# Tuning a minibinder against a DUF4265 protein

The starting design is a 92-residue minibinder aimed at a DUF4265 domain-containing protein from Streptosporangiaceae.

Target: MTVSDRVKVLFHLDRDEDGWPPVGAESVWGELTEDPHVVRLANVPFFVCGVAWGDEVRIRQADAGGLREYESLVRESGHSTVRIVFHDEACVAEVRARLADLGCDWEGVSAFPNLIAVNIPSELPYGRLRAWLDENRAAGLFDFEEGCISDRHRAAWQQVNQ

Starting binder: GRTFSDDDDDDDGNDFFFTPEDLRNIVETLEEGYGEYVDRIAQRYLEEAEEIIEQNPDGDFTEEDIAKLVFLFIALVIIVRSLRRSGLFRRR

This is the structural model for those sequences.
């Protein structure tokens, strides 16, 4: 991927009943496709719900060179996103290392060292990752929430829990 | 308005767009107390948020306090949703 092929996609965010998310908009890097109105997301969405890394999204652009605003999902990549909040900074490095061993990428924000967004690749069995997340929550190390669980991960997890 | 960077290298990260209205909504939500749920960690975070708000009655928060309030709000939402998911959610 070259820098000339990357663009930002702007997501306007509406607050839900819990007041989530805490920001009004998020922009996420994407890769241009052959369709000028479709962009493939190339970073982990942090606050936006319903999209994940690798998803192809339709954008609206008022004029050439203007902002690319998210319009709709075109194609789900199969990746999923979870957010983790750590209750103790001491465990952050160890958990990040374990996520990397499992094949997950993560993004952080320098202002919030105890908060990360984790990309779960489509080929990773979600049930196994979910069990590990639940164990750490039960131990009091962190809490987590599902930001976007792909149809692929959801279907695989439902089979295991039947 | 203001923005939060997701890393020291702004060229590669997501952008987050945060306004005074966003802060007002966060503060108002925290003041409502999330129904005073009985989770020790959530209660600690809520008490910390309330202290910051009470110490700044005019709403003149420092940048450090704003970052803390945003984090506490994020943490509280995640905890509450986690409790709802597990079926352990209850109100006092």

A short binder strand, Asp15 to Phe17, pairs with the target's strand from Gly24 to Ser27. The binder's third helix lies across the target's Trp20, Pro22, Val85 and Phe112, and ends near target residues Asp143 to Glu145.

Every structure and outcome here is a computer prediction, with nothing measured in the lab. Each mutant is compared with the working design, the best one up to that point.

## 1. G13A

Problem: How does G13A compare with the starting design?

Solution: It probably matches it. The binder's loop residue Gly13 makes backbone hydrogen bonds to the target's Lys8 and Trp29. Alanine keeps only the Trp29 bond, while the binder's Asp15 now packs against Lys8. The extra methyl seems tolerated, but glycine stays.

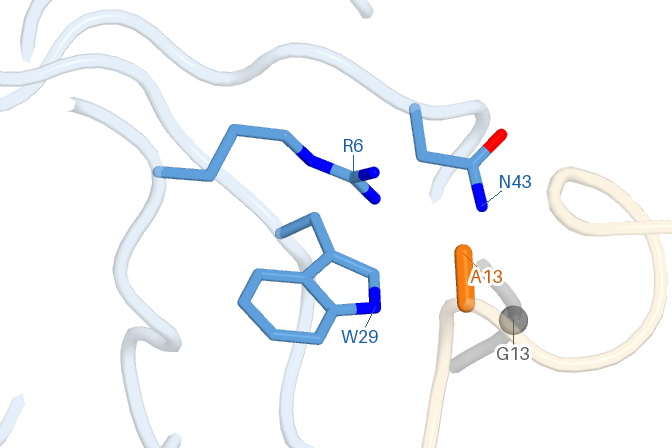
G13A near the target's Arg6, Trp29 and Asn43, with the old side chain in gray, the new in orange and target residues in blue. These views use one predicted model apiece and draw its polar contacts as dashes; the discussion ignores those that don't recur across predictions.

## 2. R85K

Problem: What is the expected affinity change for R85K?

Solution: None to speak of. The binder's Arg85, in the third helix, packs on the target's Phe144 and hydrogen-bonds to its backbone, but sits near the target's positive Arg130 and Arg137. Lysine leaves all these behind and only grazes target Glu146. Lost contact and relieved repulsion may cancel. Arginine stays.

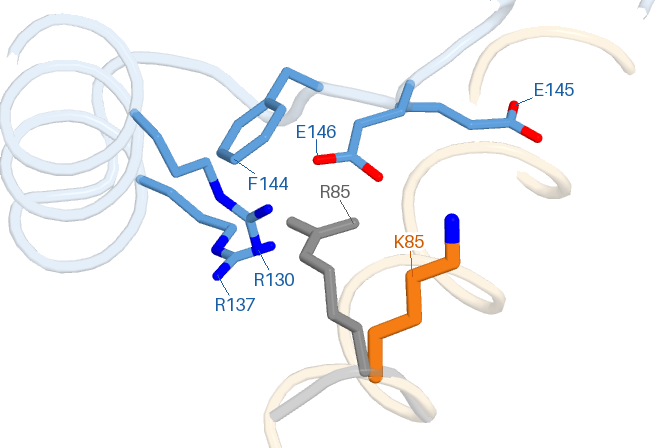
R85K with the target's Arg130, Arg137, Phe144, Glu145 and Glu146.

## 3. D15L

Problem: Good or bad for predicted binding: D15L?

Solution: Bad. The binder's strand residue Asp15 forms a salt bridge with the target's Lys8 and several hydrogen bonds with target Ser27. Leucine retains only the backbone pairing with Ser27. A hydrocarbon side chain cannot satisfy these polar partners, which likely explains the drop. Aspartate stays.

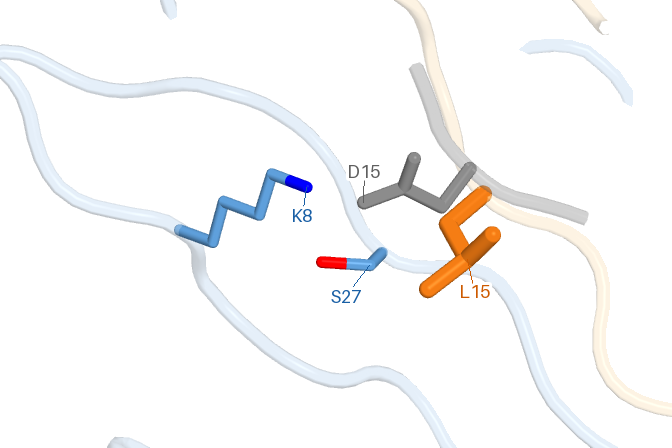
D15L beside the target's Lys8 and Ser27.

## 4. Y34L and R81H

Problem: True or false: Y34L with R81H weakens predicted binding.

Solution: True, and by a wide margin. The binder's loop residue Tyr34 hydrogen-bonds to the backbone of target Asp18. Its Arg81, in the third helix, forms salt bridges with the target's Asp16, Asp18 and Glu145 and packs on Trp20.

The mutant cannot be placed reliably on the target. Leucine lacks tyrosine's hydroxyl, and histidine is shorter than arginine and mostly neutral. Either could be responsible, and both are dropped.

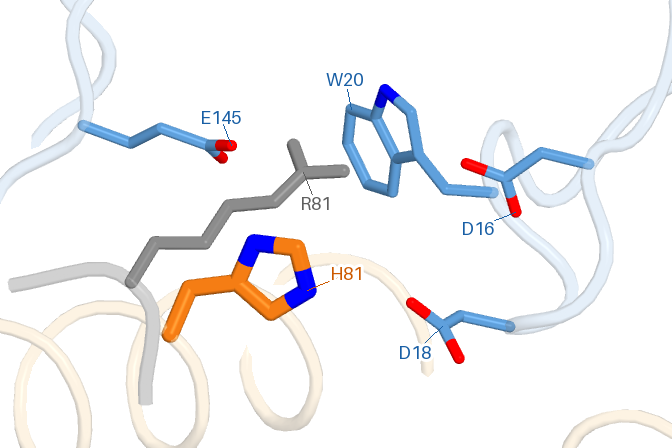
R81H with the target's Asp16, Asp18, Trp20 and Glu145.

## 5. D7E and R81D

Problem: Is D7E with R81D a predicted upgrade?

Solution: No, a downgrade. The binder's loop residue 7 goes from no lasting contact to merely brushing the target's Ser110. Aspartate at binder position 81 loses all of arginine's contacts, and the binder shifts on the target. An acid facing three target acids is the likelier culprit, though this pair cannot prove it. Neither is kept.

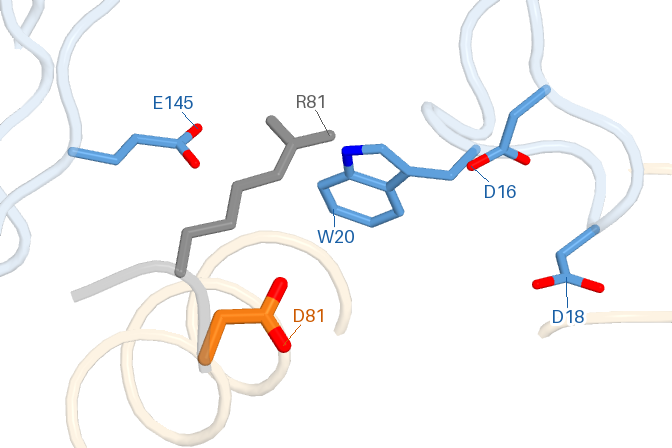
R81D with the target's Asp16, Asp18, Trp20 and Glu145.

## 6. I79V

Problem: Is I79V predicted to make this a weaker binder?

Solution: No, a stronger one. The binder's Ile79, in the third helix, packs on the target's His87 and Asp143. Valine, one carbon smaller, touches only Asp143.

Farther away, the binder's Gly1 gains a backbone hydrogen bond to target Asp105, and its Thr3 packs on target Gly108 and Val109. The trimmed helix may let the binder settle differently, but the local contacts do not explain the gain. I79V joins the working design.

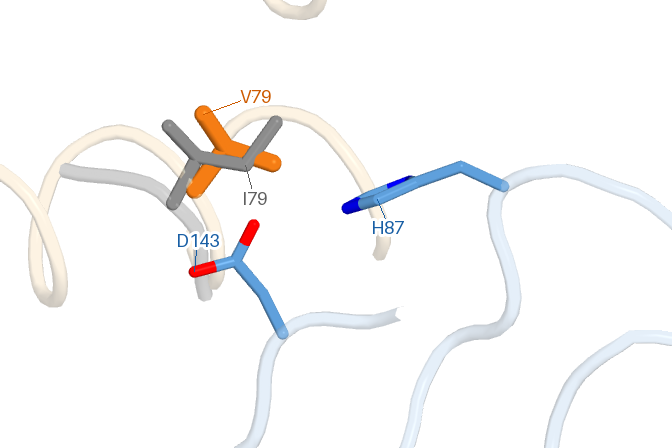
I79V beside the target's His87 and Asp143.

## 7. V77F

Problem: How does V77F compare with the working design?

Solution: It probably falls far short. The binder's Val77, in the third helix, rests on the target's Trp20. Phenylalanine keeps that contact and reaches target Glu145, but the binder's Gly1 and Arg2 lose their backbone bonds to the target's Asp105, Trp106 and Gly108. The ring may be too bulky to let both regions sit properly. Valine stays.

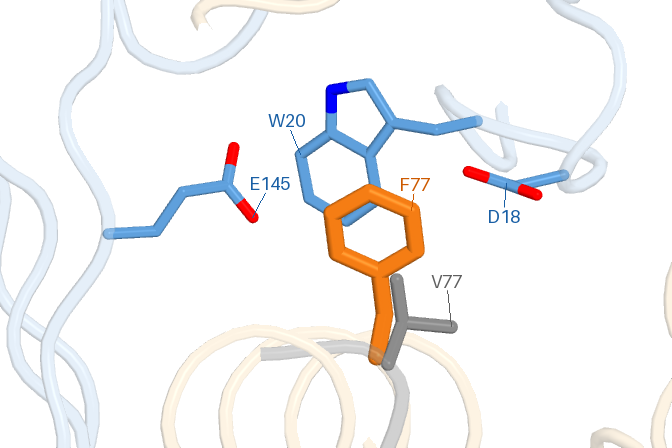
V77F with the target's Asp18, Trp20 and Glu145.

## 8. R2K

Problem: What affinity change is expected from R2K?

Solution: Hardly any. The binder's Arg2, in its first strand, pairs with the backbone of the target's Trp106 and Gly108 and forms a salt bridge with Glu107. Lysine keeps the charge but holds no persistent contact, and its neighbors loosen too. The unchanged outcome suggests that this tip contributes little. Arginine stays.

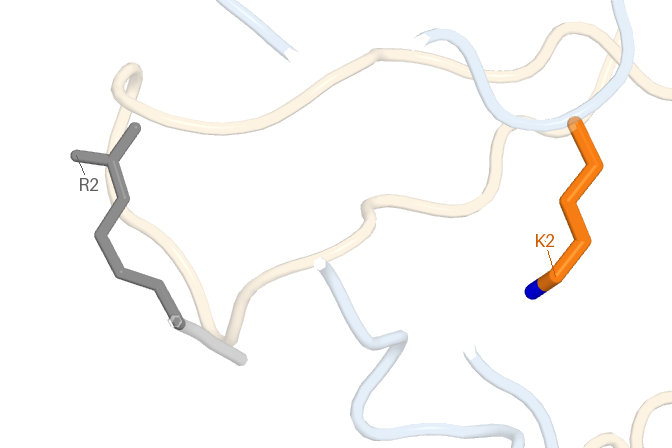
R2K, with the old binder laid onto the new pose and no target residue close enough to draw.

## 9. N14P and I78M

Problem: Are N14P and I78M together good or bad for predicted binding?

Solution: Neither. The binder's loop residue Asn14 hydrogen-bonds to the target's Glu26 and the backbone of Val44. Proline trades those bonds for packing on target Phe46 and Val109.

In the third helix, the binder's Ile78 packs on the target's Val85, Asp143, Phe144 and Glu145. The longer, flexible methionine leaves Asp143 and adds Trp20, Arg83 and Ile84. The replacements may offset each other, or both may be neutral. The working design is unchanged.

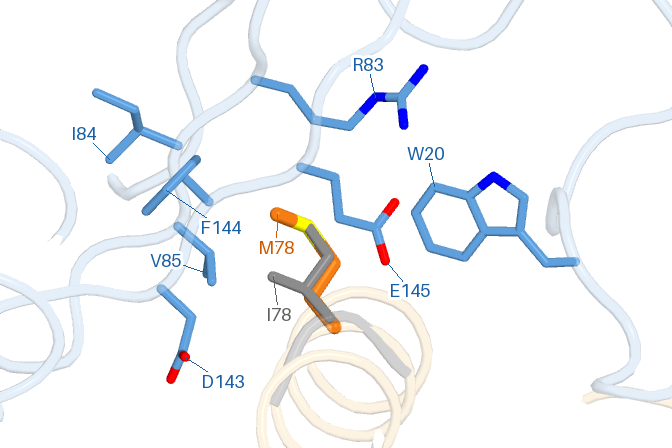
I78M among the target's Trp20, Arg83, Ile84, Val85, Asp143, Phe144 and Glu145.

## 10. R81F

Problem: True or false: R81F is predicted to weaken binding.

Solution: True, severely. No dependable binding pose emerges. Phenylalanine could in principle pack on the target's Trp20, as the binder's Arg81 does, but it cannot form salt bridges with the target's Asp16, Asp18 and Glu145. This single replacement supports the idea that a long, positive side chain matters here. Arginine stays.

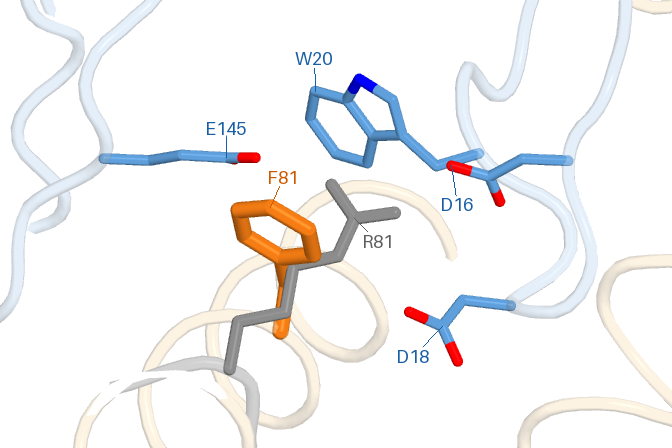
R81F laid onto the earlier design's pose, with the target's Asp16, Asp18, Trp20 and Glu145.

## 11. F71E and I78M

Problem: Is F71E with I78M expected to be an upgrade?

Solution: Yes, an upgrade. The binder's Phe71, in the third helix, packs on the target's Val85, Phe112 and Asn114. Glutamate keeps only Asn114, adding a backbone hydrogen bond to it, while the binder's Phe16 picks up target Phe112 and Val23. Methionine at binder position 78 again extends to the target's Trp20, Arg83 and Ile84.

Removing the ring may let the other hydrophobic side chains settle better. Neither replacement is tested alone, so the credit goes to the pair, and both join the working design.

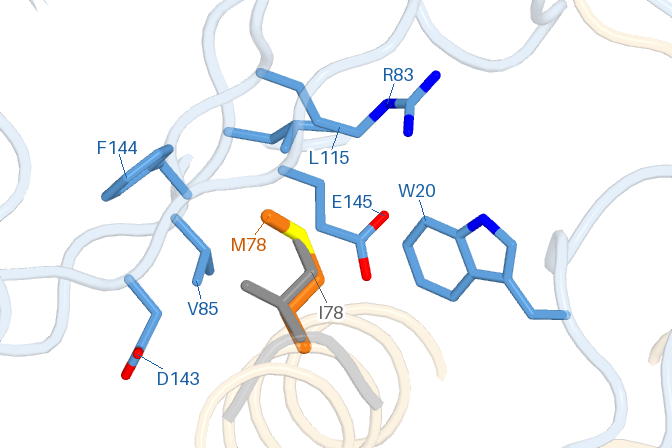
I78M among the target's Trp20, Arg83, Val85, Leu115, Asp143, Phe144 and Glu145.

## 12. E21D

Problem: Does E21D weaken predicted binding?

Solution: No, it is essentially unchanged. The binder's Glu21, in the first helix, has no regular partner on the target. The shorter aspartate forms a salt bridge with target Arg15, but the binder's Tyr34 loses its hydrogen bond to target Asp18. The binder's Asp22 already pairs with Arg15, so a second acid may add little. Glutamate stays.

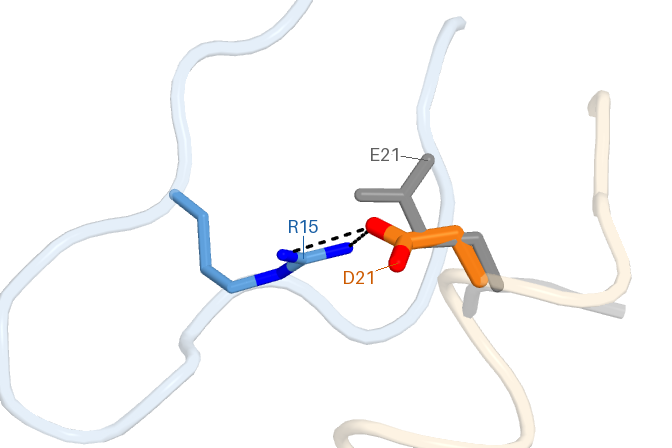
E21D beside the target's Arg15.

## 13. E21D and S82H

Problem: How does E21D with S82H compare with the working design?

Solution: It probably does about as well. The binder's Asp21 again pairs with target Arg15. In the third helix, the binder's Ser82 hydrogen-bonds to and packs on the target's Asp143, whereas histidine does both with target Arg137. As E21D alone is neutral, this looks like an even exchange of polar partners. Neither is kept.

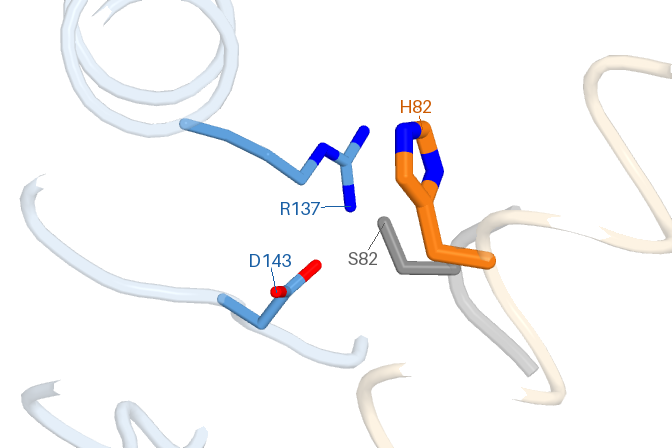
S82H with the target's Arg137 and Asp143.

## 14. D6S and I26V

Problem: What is the expected affinity change for D6S with I26V?

Solution: Little or none. The binder's loop residue Asp6 scarcely reaches the target's Ser110, while serine hydrogen-bonds to it. In the first helix, valine packs on target Pro22 just as the binder's Ile26 does. New hydrogen bonds on a loop may do little more than replace bonds to water. Neither is kept.

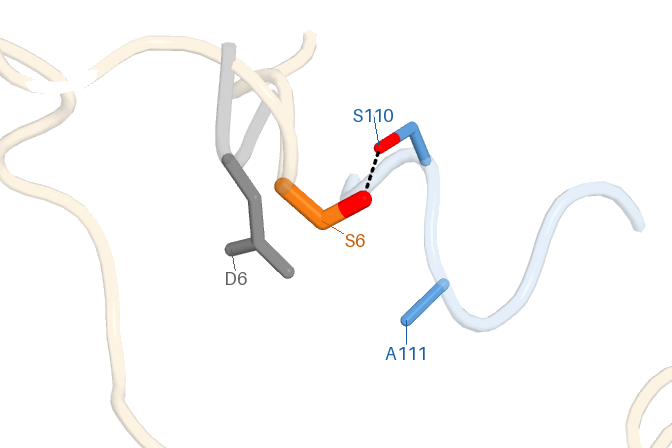
D6S beside the target's Ser110 and Ala111.

## 15. D6S and L76F

Problem: Good or bad for predicted binding: D6S with L76F?

Solution: Neither good nor bad. The binder's Ser6 again hydrogen-bonds to the target's Ser110, and now also packs on Ala111. Binder position 76, in the third helix, makes no sustained target contact as leucine or phenylalanine, which may be why the ring is tolerated. The working design is unchanged.

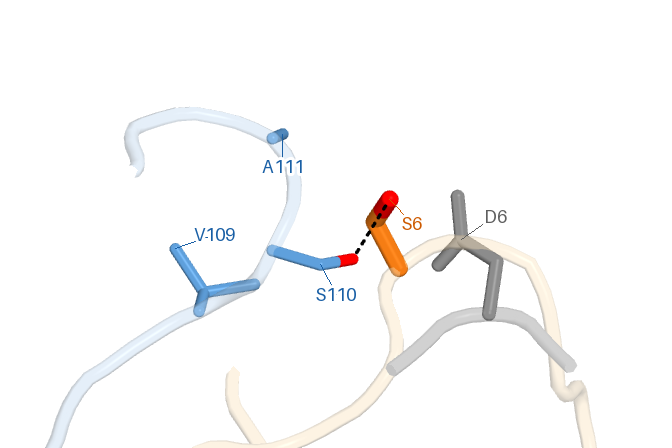
D6S with the target's Val109, Ser110 and Ala111.

## 16. N25E and M78F

Problem: True or false: N25E with M78F makes a weaker predicted binder.

Solution: True. The binder's Asn25, in the first helix, packs on the target's Arg15, and glutamate turns this into a salt bridge. At binder position 78, phenylalanine keeps most of methionine's contacts but swaps target Ile84 for Asp143.

Elsewhere, the binder's Ile74 exchanges target Leu115 for Val85, and its Ile41 leaves target His87. The rigid ring may disturb the helix's fit, although the two effects cannot be separated. Both are dropped.

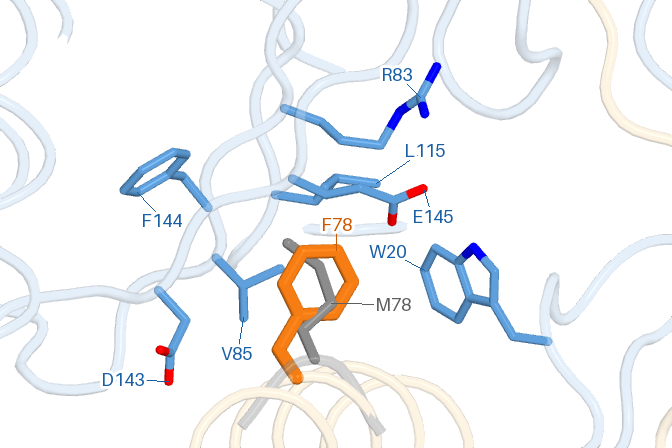
M78F among the target's Trp20, Arg83, Val85, Leu115, Asp143, Phe144 and Glu145.

## What this target wants

The best design is mutant 11, carrying F71E, I78M and I79V. It is predicted to bind far better than the start, with a confidently modelled interface.

Final binder: GRTFSDDDDDDDGNDFFFTPEDLRNIVETLEEGYGEYVDRIAQRYLEEAEEIIEQNPDGDFTEEDIAKLVELFIALVMVVRSLRRSGLFRRR

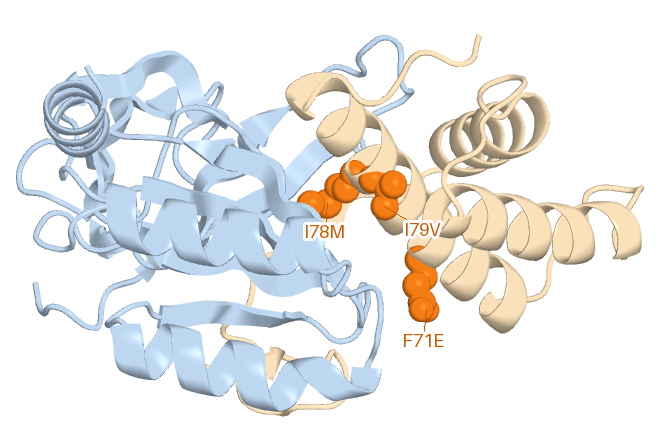
The final complex, with the target in pale blue, the binder in pale orange and side chains that differ from the start as orange spheres.

The predictions favor keeping two charged anchors on the binder: Arg81 facing the target's acidic Asp16, Asp18 and Glu145, and Asp15 facing the target's Lys8 and Ser27. Every mutant that replaces either one fares worse.

The binder's Phe16, Phe17, Phe73 and Ile74 provide much of the modelled hydrophobic contact, though none is varied here. Along the third helix, the predictions favor modest bulk: valine at binder positions 77 and 79, and flexible methionine at 78 together with glutamate at 71.

They argue against a ring at binder position 77 and, less certainly, at 78. Extra salt bridges to the target's Arg15 and hydrogen bonds to its Ser110 bring no predicted gain in these mutants, so a good helix fit appears to matter more than added contacts.